The starting design is a nanobody set against a mostly helical face of KstR2, an HTH-type transcriptional repressor from Thermodesulfobacteriota. Its CDR3 loop lies on a largely hydrophobic patch, CDR1 makes hydrogen bonds alongside, and CDR2 pairs acidic side chains with a target arginine. All structures and outcomes here are computed predictions, with no measured affinities behind them.

Target sequence: MANKNNTRELLLAVATELIYKKGYSGTSIRDVGMKAKMSNSLLYHYFKDKEDILFQIILAESQELLGRLLDIEKRVEDPLDRLKEMFTIHIGHGLKKQSKILVEELNWVTGKRKTTLNSYQQQIYGVYVRQLRSLTEEGRIQGVPPSVAAFSIFGMINWFYKWYKEGGALSTEEVSKALMKVAFYGLMGLEPNNGEV

Starting nanobody: ELQLVESGGGLVQAGGSLTVSCAASGRTFSTFTMGWSRQAPGKERELVAVIDFDGATEYADTVKGRFTISRDNAKNTLYLQMNSLKPEDTAMYYCAALGIFFQGFEYWGQGTQVTVSG

Folding the sequences together gives this model.
């Protein structure tokens, strides 16, 4: 039990590194085996094929993020405070190679595996849009459909996942605060300096 | 690849009712957030109604109380029931599905024309 879980986690970690560096199409099962110092036969004990490895990397990341967002929804009462915590946590996942693999390589996953991943992604969207609908019902957001507000938030997060590099001038926390200011200052109503902006 | 085909459009008198449908194929319909958008001549596309994979709905203020979005996951079909129709509702109506990264609707049908006269 413990050895099986440790071996599987090692294989996923090695595959994550290789796919992150070389891409999905540039990584073979043999590459993973060689790097992990394991036989191909042992690899196939844990994974059906190369796509299954990619699927499991993305699935584990999606499950972790959804779990953290749901925990925030359960623990935090105010929908705006929820969104702020959720956004901060979500941006922090941008440091993870698994998140970058998700946005770069998801289209290589097909069939039932793609359906499963899509279900998790839709649930993550659902957590955000529930908060935005609550804010709209309370009159705290006006003039923006909740679904469109959610699209904008995910646009910023996915843009960040693609382009943010560690060691830049700003930390993930600083970027999160800046993006939150842009998103939530606009959503909660910015009174223009004149009527034109 | 998710494919969407609308039907049920036509000519209707002001005050009348009409239901448009969207048949989905190619991928599992039940896992998508779906929507209806419309585009009147010379205007930008307007999001009219959204239904999430779990059934929660959202409506534009211009149609709230008159239009009802629904889905039948067993038949892979999305519906828009339109009541108390006005000439301003004249538009091409498009079925759409939310994209995988949720930055907007990515999958679109070809549209069905609804014309409200009188």
């Amino acid at each position: 039990m413990a050895n099986k879980n440790n071996t599987r986690e090692l294989l996923l970690a090695v595959a994550t590194e290789l796919i992150y560096k070389k891409g999905y199409s540039g990584t073979s099962i043999r590459d993973v085996g060689m790097k992990a110092k394991m036989s191909n036969s042992l690899l196939y004990h844990y994974f059906k094929d190369k796509e299954d490895i990619l699927f499991q990397i993305i699935l584990a990341e999606s499950q972790e993020l959804l779990g953290r967002l749901l925990d925030i929804e359960k623990r935090v009462e105010d929908p705006l405070d929820r969104l702020k915590e959720m956004f901060t946590i979500h941006i922090g996942h941008g440091l993870k190679k698994q998140s970058k693999i998700l946005v770069e390589e998801l289209n290589w996953v097909t069939g039932k595996r793609k359906t499963t991943l899509n279900s998790y992604q839709q649930q993550i969207y659902g957590v955000y849009v529930r908060q935005l609908r609550s804010l709209t019902e309370e009159g705290r957001i006006q003039g923006v459909p909740p679904s469109v507000a959610a699209f904008s938030i995910f646009g910023m997060i996915n843009w960040f996942y693609k382009w943010y590099k560690e060691g830049g001038a700003l930390s993930t926390e600083e970027v999160s605060k800046a993006l939150m200011k842009v998103a939530f200052y606009g959503l909660m109503g910015l009174e223009p300096n004149n009527g034109e902006v | 690849e998710l494919q969407l085909v609308e039907s049920g459009g036509g000519l209707v008198q002001a005050g009348g009712s009409l239901t448009v449908s969207c048949a989905a194929s190619g991928r599992t319909f039940s896992t998508f957030t779906m929507g209806w958008s419309r585009q009147a001549p010379g205007k930008e596309r307007e999001l009219v109604a959204v239904i999430d994979f779990d059934g929660a709905t959202e409506y534009a203020d211009t149609v709230k109380g008159r239009f009802t979005i629904s889905r039948d996951n067993a038949k892979n079909t999305l519906y828009l029931q339109m009541n108390s129709l006005k000439p301003e509702d004249t538009a091409m109506y498009y079925c759409a599905a939310l994209g995988i990264f949720f930055q907007g609707f990515e999958y679109w049908g070809q549209g069905t024309q609804v014309t409200v006269s009188g």

Residues are numbered sequentially along each chain, not by an antibody scheme. Each step makes substitutions in the best design so far and is judged against it.

## Step 1: Phe102Trp

Problem: What does a larger aromatic ring do in CDR3?

Solution: Phe102Trp is predicted to diminish binding. Phenylalanine nestles among the target's Gln121, Gln122, Tyr125 and Phe154, whereas the tryptophan variant cannot be placed reliably. The indole may be too bulky, and the starting design stays.

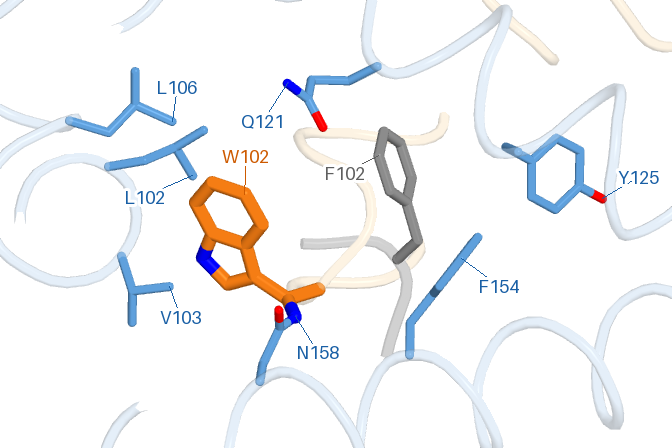
Phe102Trp, with the old side chain gray, the new one orange, and target residues including Gln121, Tyr125 and Phe154 blue. Here and below, any dashes link polar atoms that lie close in one sampled model; the discussion ignores those that don't recur across predictions.

## Step 2: Gly104Trp

Problem: How does tryptophan fare in place of a CDR3 glycine?

Solution: Gly104Trp sharply diminishes predicted binding and is dropped. Glycine only grazes target Phe151, and the variant has no dependable pose. The loop may lack room here, or may need glycine's backbone freedom.

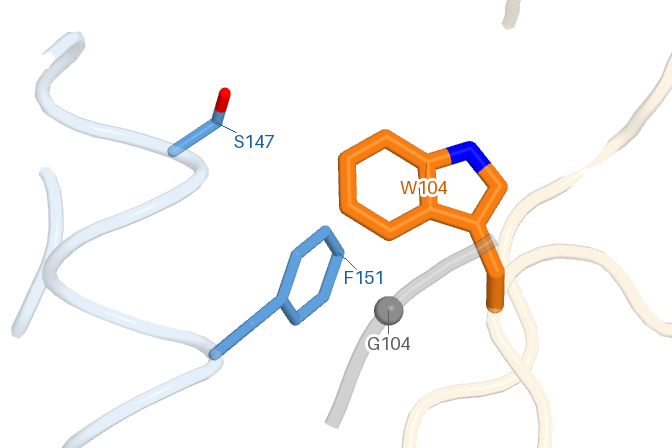
Gly104Trp with target Ser147 and Phe151.

## Step 3: Asp54Gly

Problem: What happens when a CDR2 aspartate loses its side chain?

Solution: Asp54Gly is predicted to diminish binding, so aspartate stays. It only brushes target Arg130, and the variant's placement is uncertain, so contacts explain little. Lost charge attraction or a floppier loop could contribute.

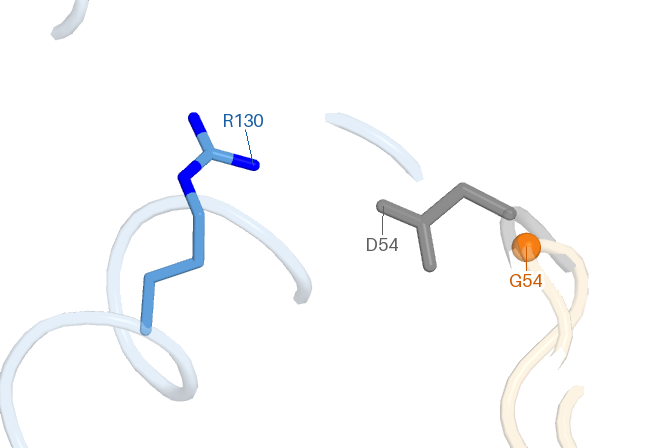
Asp54Gly with target Arg130.

## Step 4: Leu98Thr

Problem: Does a smaller, more polar residue suit the start of CDR3?

Solution: Leu98Thr is predicted to boost binding and is carried forward. Leucine touches target Tyr125 and Phe151, while threonine keeps only Phe151.

Elsewhere, binder Thr31 trades its hydrogen bonds to target Asn118 for packing and gains a backbone hydrogen bond to Gln122. Binder Ile100 reaches Asn118 too, and binder Thr28 leaves target Thr115. The smaller residue may let the loops settle differently.

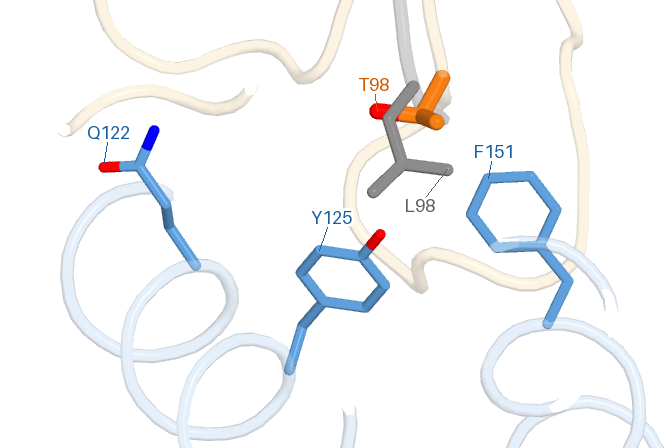
Leu98Thr with target Gln122, Tyr125 and Phe151.

## Step 5: Asp52Glu/Ile100Asn

Problem: What comes of a longer acid in CDR2 plus an amide in CDR3?

Solution: Asp52Glu/Ile100Asn greatly diminishes predicted binding, and neither is kept. Binder Asp52 forms a salt bridge with target Arg133, and binder Ile100 rests on Leu106, Asn118 and Gln121. The variant yields no trustworthy pose. Altered bridge geometry or lost hydrophobic packing could be responsible, but the effects cannot be separated.

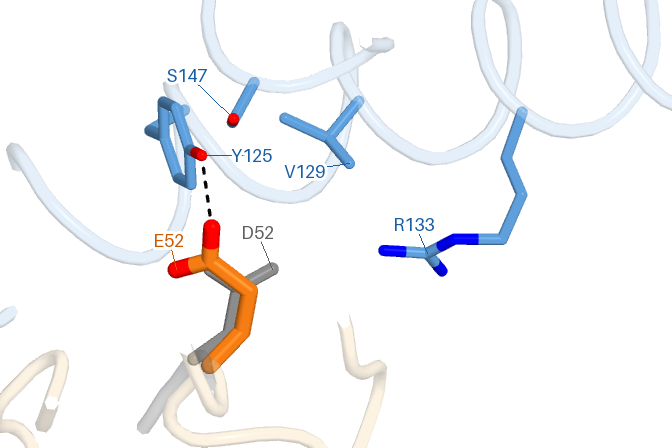
Asp52Glu with target Tyr125, Val129, Arg133 and Ser147.

## Step 6: Phe101Val

Problem: Can valine stand in for a ring in the middle of CDR3?

Solution: Phe101Val is expected to diminish binding and is set aside. The ring covers target Leu102, Val103 and Leu106, whereas valine offers just a backbone hydrogen bond to Asn158. Binder Thr28 and Thr33 pick up contacts, but these apparently cannot repay the lost hydrophobic cover.

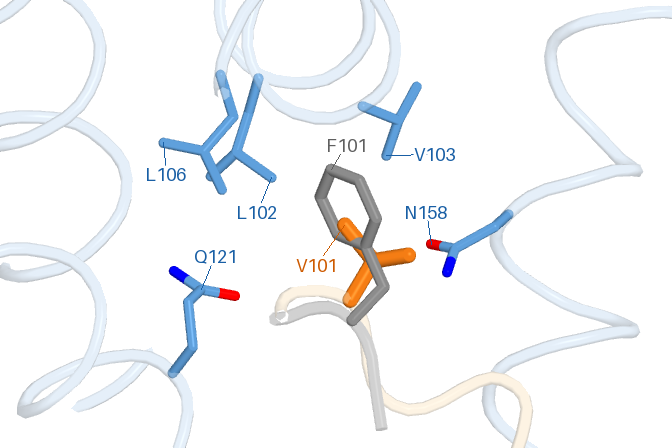
Phe101Val with target Leu102, Val103, Leu106 and Asn158.

## Step 7: Asp52Trp

Problem: How does a large aromatic compare with an acid in CDR2?

Solution: Predicted binding diminishes with Asp52Trp, so aspartate remains. Tryptophan spreads over target Tyr125, Val129, Arg133 and Ser147, but the salt bridges to Arg133 from both binder Asp52 and Glu58 disappear. Charge pairing seems worth more here than added surface.

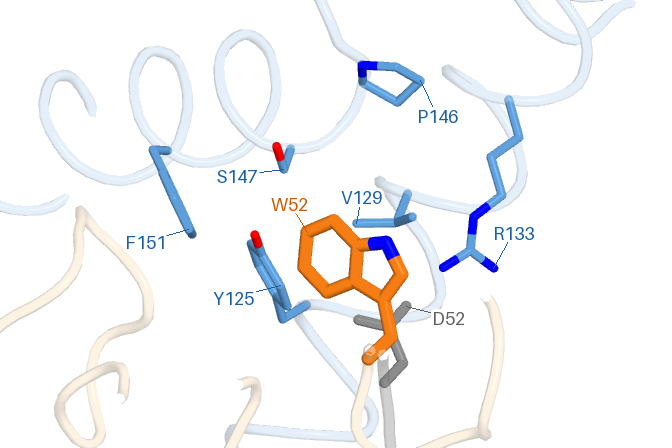
Asp52Trp with target Tyr125, Val129, Arg133 and Ser147.

## Step 8: Ile100Pro

Problem: What does proline do within CDR3?

Solution: Ile100Pro leaves predicted binding about level, and isoleucine is retained. Proline still meets target Leu106 but gives up Asn118 and Gln121. Perhaps the nonpolar contact matters most, or a stiffer loop offsets the loss.

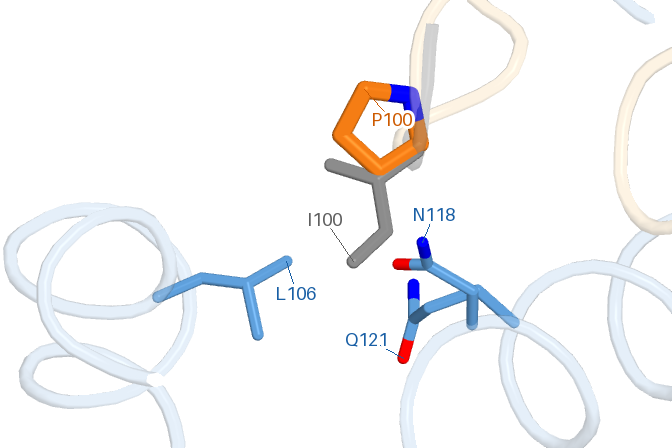
Ile100Pro with target Leu106, Asn118 and Gln121.

## Step 9: Thr28Ile/Phe102Arg

Problem: What if CDR1 gains a hydrophobic residue and CDR3 a positive charge?

Solution: Thr28Ile/Phe102Arg is predicted to diminish binding severely and is discarded. Binder Thr28 has no lasting contact at this stage, while Phe102 sits against target Gln121, Gln122, Tyr125 and Phe154. How the variant docks is unclear. Burying arginine's charge is a plausible cause, though neither substitution is tested alone.

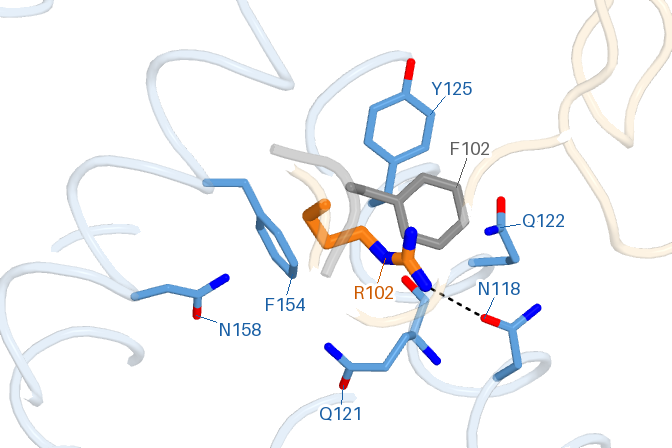
Phe102Arg with target Gln121, Gln122, Tyr125 and Phe154.

## Step 10: Ser30Ile/Phe32Asn

Problem: What follows from making one CDR1 position greasier and another more polar?

Solution: Ser30Ile/Phe32Asn boosts predicted binding, and both join the best design so far. The old serine and phenylalanine only skim target Gln122. Ile30 finds no regular partner, but Asn32 hydrogen-bonds to target Asn118 and Gln122, as binder Thr31 loses contacts with them. An amide plausibly suits these amide neighbors, although the credit belongs to the pair.

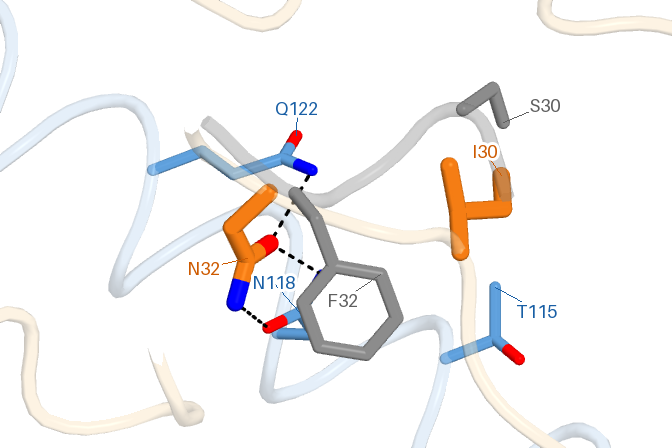
Ser30Ile/Phe32Asn with target Thr115, Asn118 and Gln122.

## Step 11: Phe102Val/Gln103Leu

Problem: How do two adjacent aliphatic residues perform in CDR3?

Solution: Phe102Val/Gln103Leu makes little difference to predicted binding and is not adopted. Valine keeps target Gln121 and Tyr125, loses Gln122, and adds Phe151 and Phe154. Leucine keeps glutamine's contact with Phe154 but replaces its hydrogen bond to target Asn158 with packing. CDR1's hydrogen bonds also shift, and the gains and losses appear to cancel.

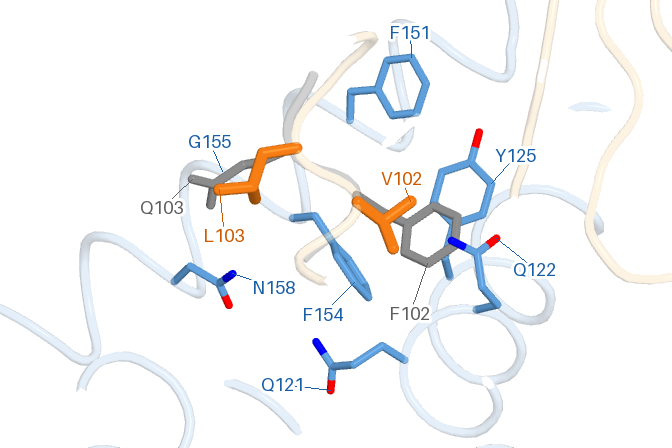
Phe102Val/Gln103Leu with target Tyr125, Phe151, Phe154 and Asn158.

## Step 12: Phe105Leu

Problem: How does leucine compare with phenylalanine late in CDR3?

Solution: Phe105Leu is predicted to diminish binding, so the ring stays. Both side chains touch target Phe151, but with leucine, binder Asn32 loses its hydrogen bonds to target Asn118 and Gln122. The aromatic pairing may help position the wider interface.

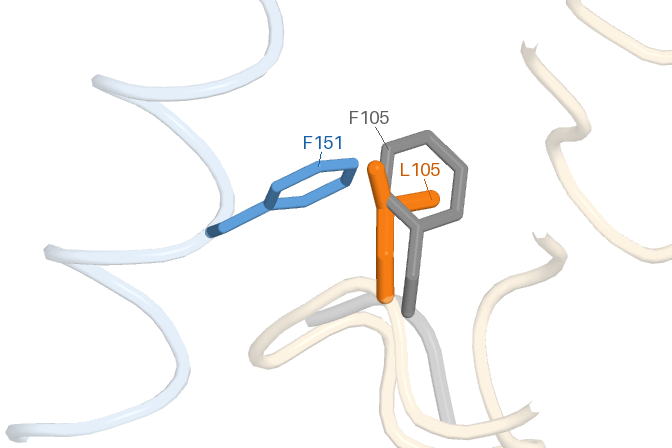
Phe105Leu with target Phe151.

## Step 13: Phe102Met

Problem: What happens when a flexible chain replaces a CDR3 ring?

Solution: Phe102Met is predicted to boost binding and is kept. Methionine holds on to target Gln121, Gln122 and Tyr125 and reaches Phe154, which phenylalanine no longer contacts at this stage. Binder Thr31 and Thr33 gain hydrogen bonds, while Asn32 loses its bond to Gln122. A pliable nonpolar chain may fit this site more closely than a rigid ring.

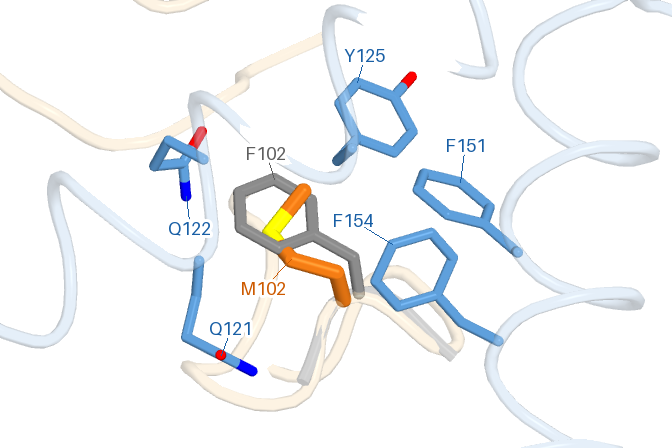
Phe102Met with target Gln121, Gln122, Tyr125 and Phe154.

## Step 14: Phe53Thr/Glu58Thr

Problem: What do two threonines bring to CDR2?

Solution: Phe53Thr/Glu58Thr diminishes predicted binding steeply, and both are left behind. Binder Phe53 leans on target Gln122 and Gln123. Binder Glu58 forms a salt bridge with target Arg133, touches Pro146 and hydrogen-bonds to Ser147. The variant has no clear pose. Threonine, short and neutral, probably replaces neither well, but each substitution's share is unknown.

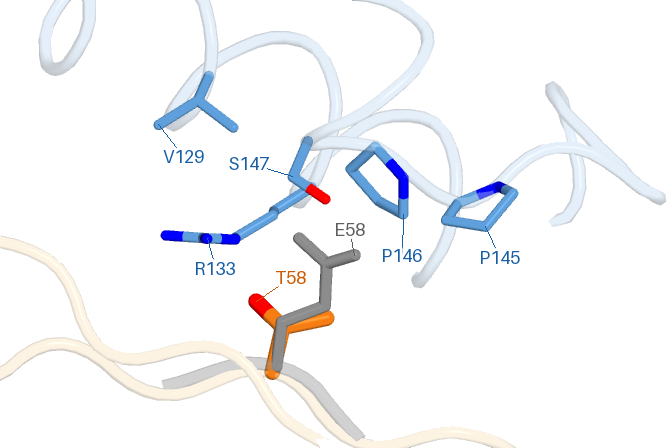
Glu58Thr, with the variant laid onto the earlier design's pose, beside target Arg133, Pro146 and Ser147.

## Step 15: Thr33Asn

Problem: Does it matter which polar residue closes CDR1?

Solution: Thr33Asn is predicted to diminish binding, and threonine stays. Asparagine still hydrogen-bonds to target Gln122 and touches Tyr125, but the backbone bond to Gln122 is gone. Binder Val50 also leaves target Ser147, while binder Gln103 gains target Gly155. Threonine's branched shape may hold the backbone in a better position.

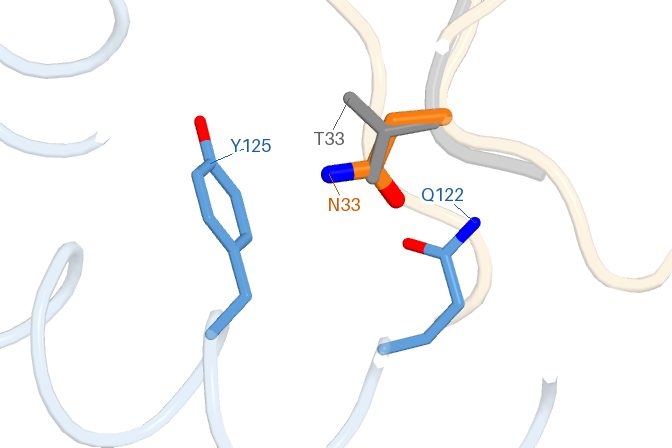
Thr33Asn with target Gln122 and Tyr125.

## The final design

The best design overall carries Ser30Ile/Phe32Asn/Leu98Thr/Phe102Met. It is predicted to bind far better than the start, and its interface is modelled with confidence. In this complex, binder Thr98 also hydrogen-bonds to target Gln122.

Final nanobody: ELQLVESGGGLVQAGGSLTVSCAASGRTFITNTMGWSRQAPGKERELVAVIDFDGATEYADTVKGRFTISRDNAKNTLYLQMNSLKPEDTAMYYCAATGIFMQGFEYWGQGTQVTVSG

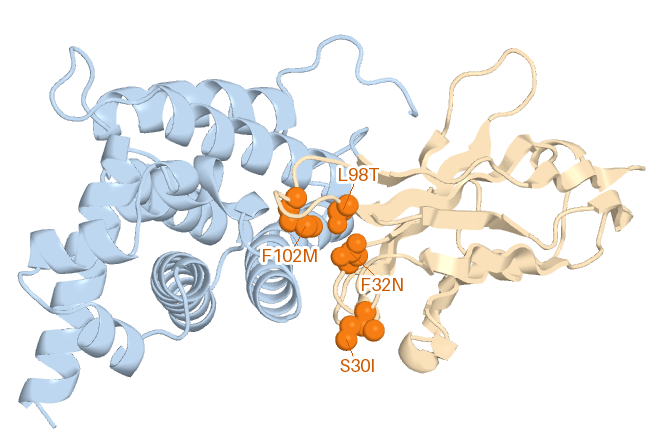
The final complex, with the target pale blue, the binder pale orange, and side chains that differ from the start as orange spheres.

## What KstR2 wants from a binder

In CDR3, the predictions favor fitted hydrophobic side chains: Phe101 over target Leu102, Val103 and Leu106, flexible Met102 against Tyr125 and Phe154, and Phe105 on Phe151. Binder position 100 accepts isoleucine or proline, and position 98 prefers threonine to leucine.

Around target Asn118 and Gln122, they favor compact hydrogen-bonding residues such as binder Thr31 and Thr33, with Phe53 packed alongside. The binder's Ile30/Asn32 pair is favored too, though neither is a main contact in the final complex. Near target Arg133 and Ser147, the favored designs keep the acids Asp52 and Glu58.

The predictions argue against tryptophan at binder positions 52, 102 and 104, against trimming the rings at 101 and 105, and against glycine at 54 or asparagine at 33. Asparagine at 100 and arginine at 102 also look risky, although each appears only alongside another substitution.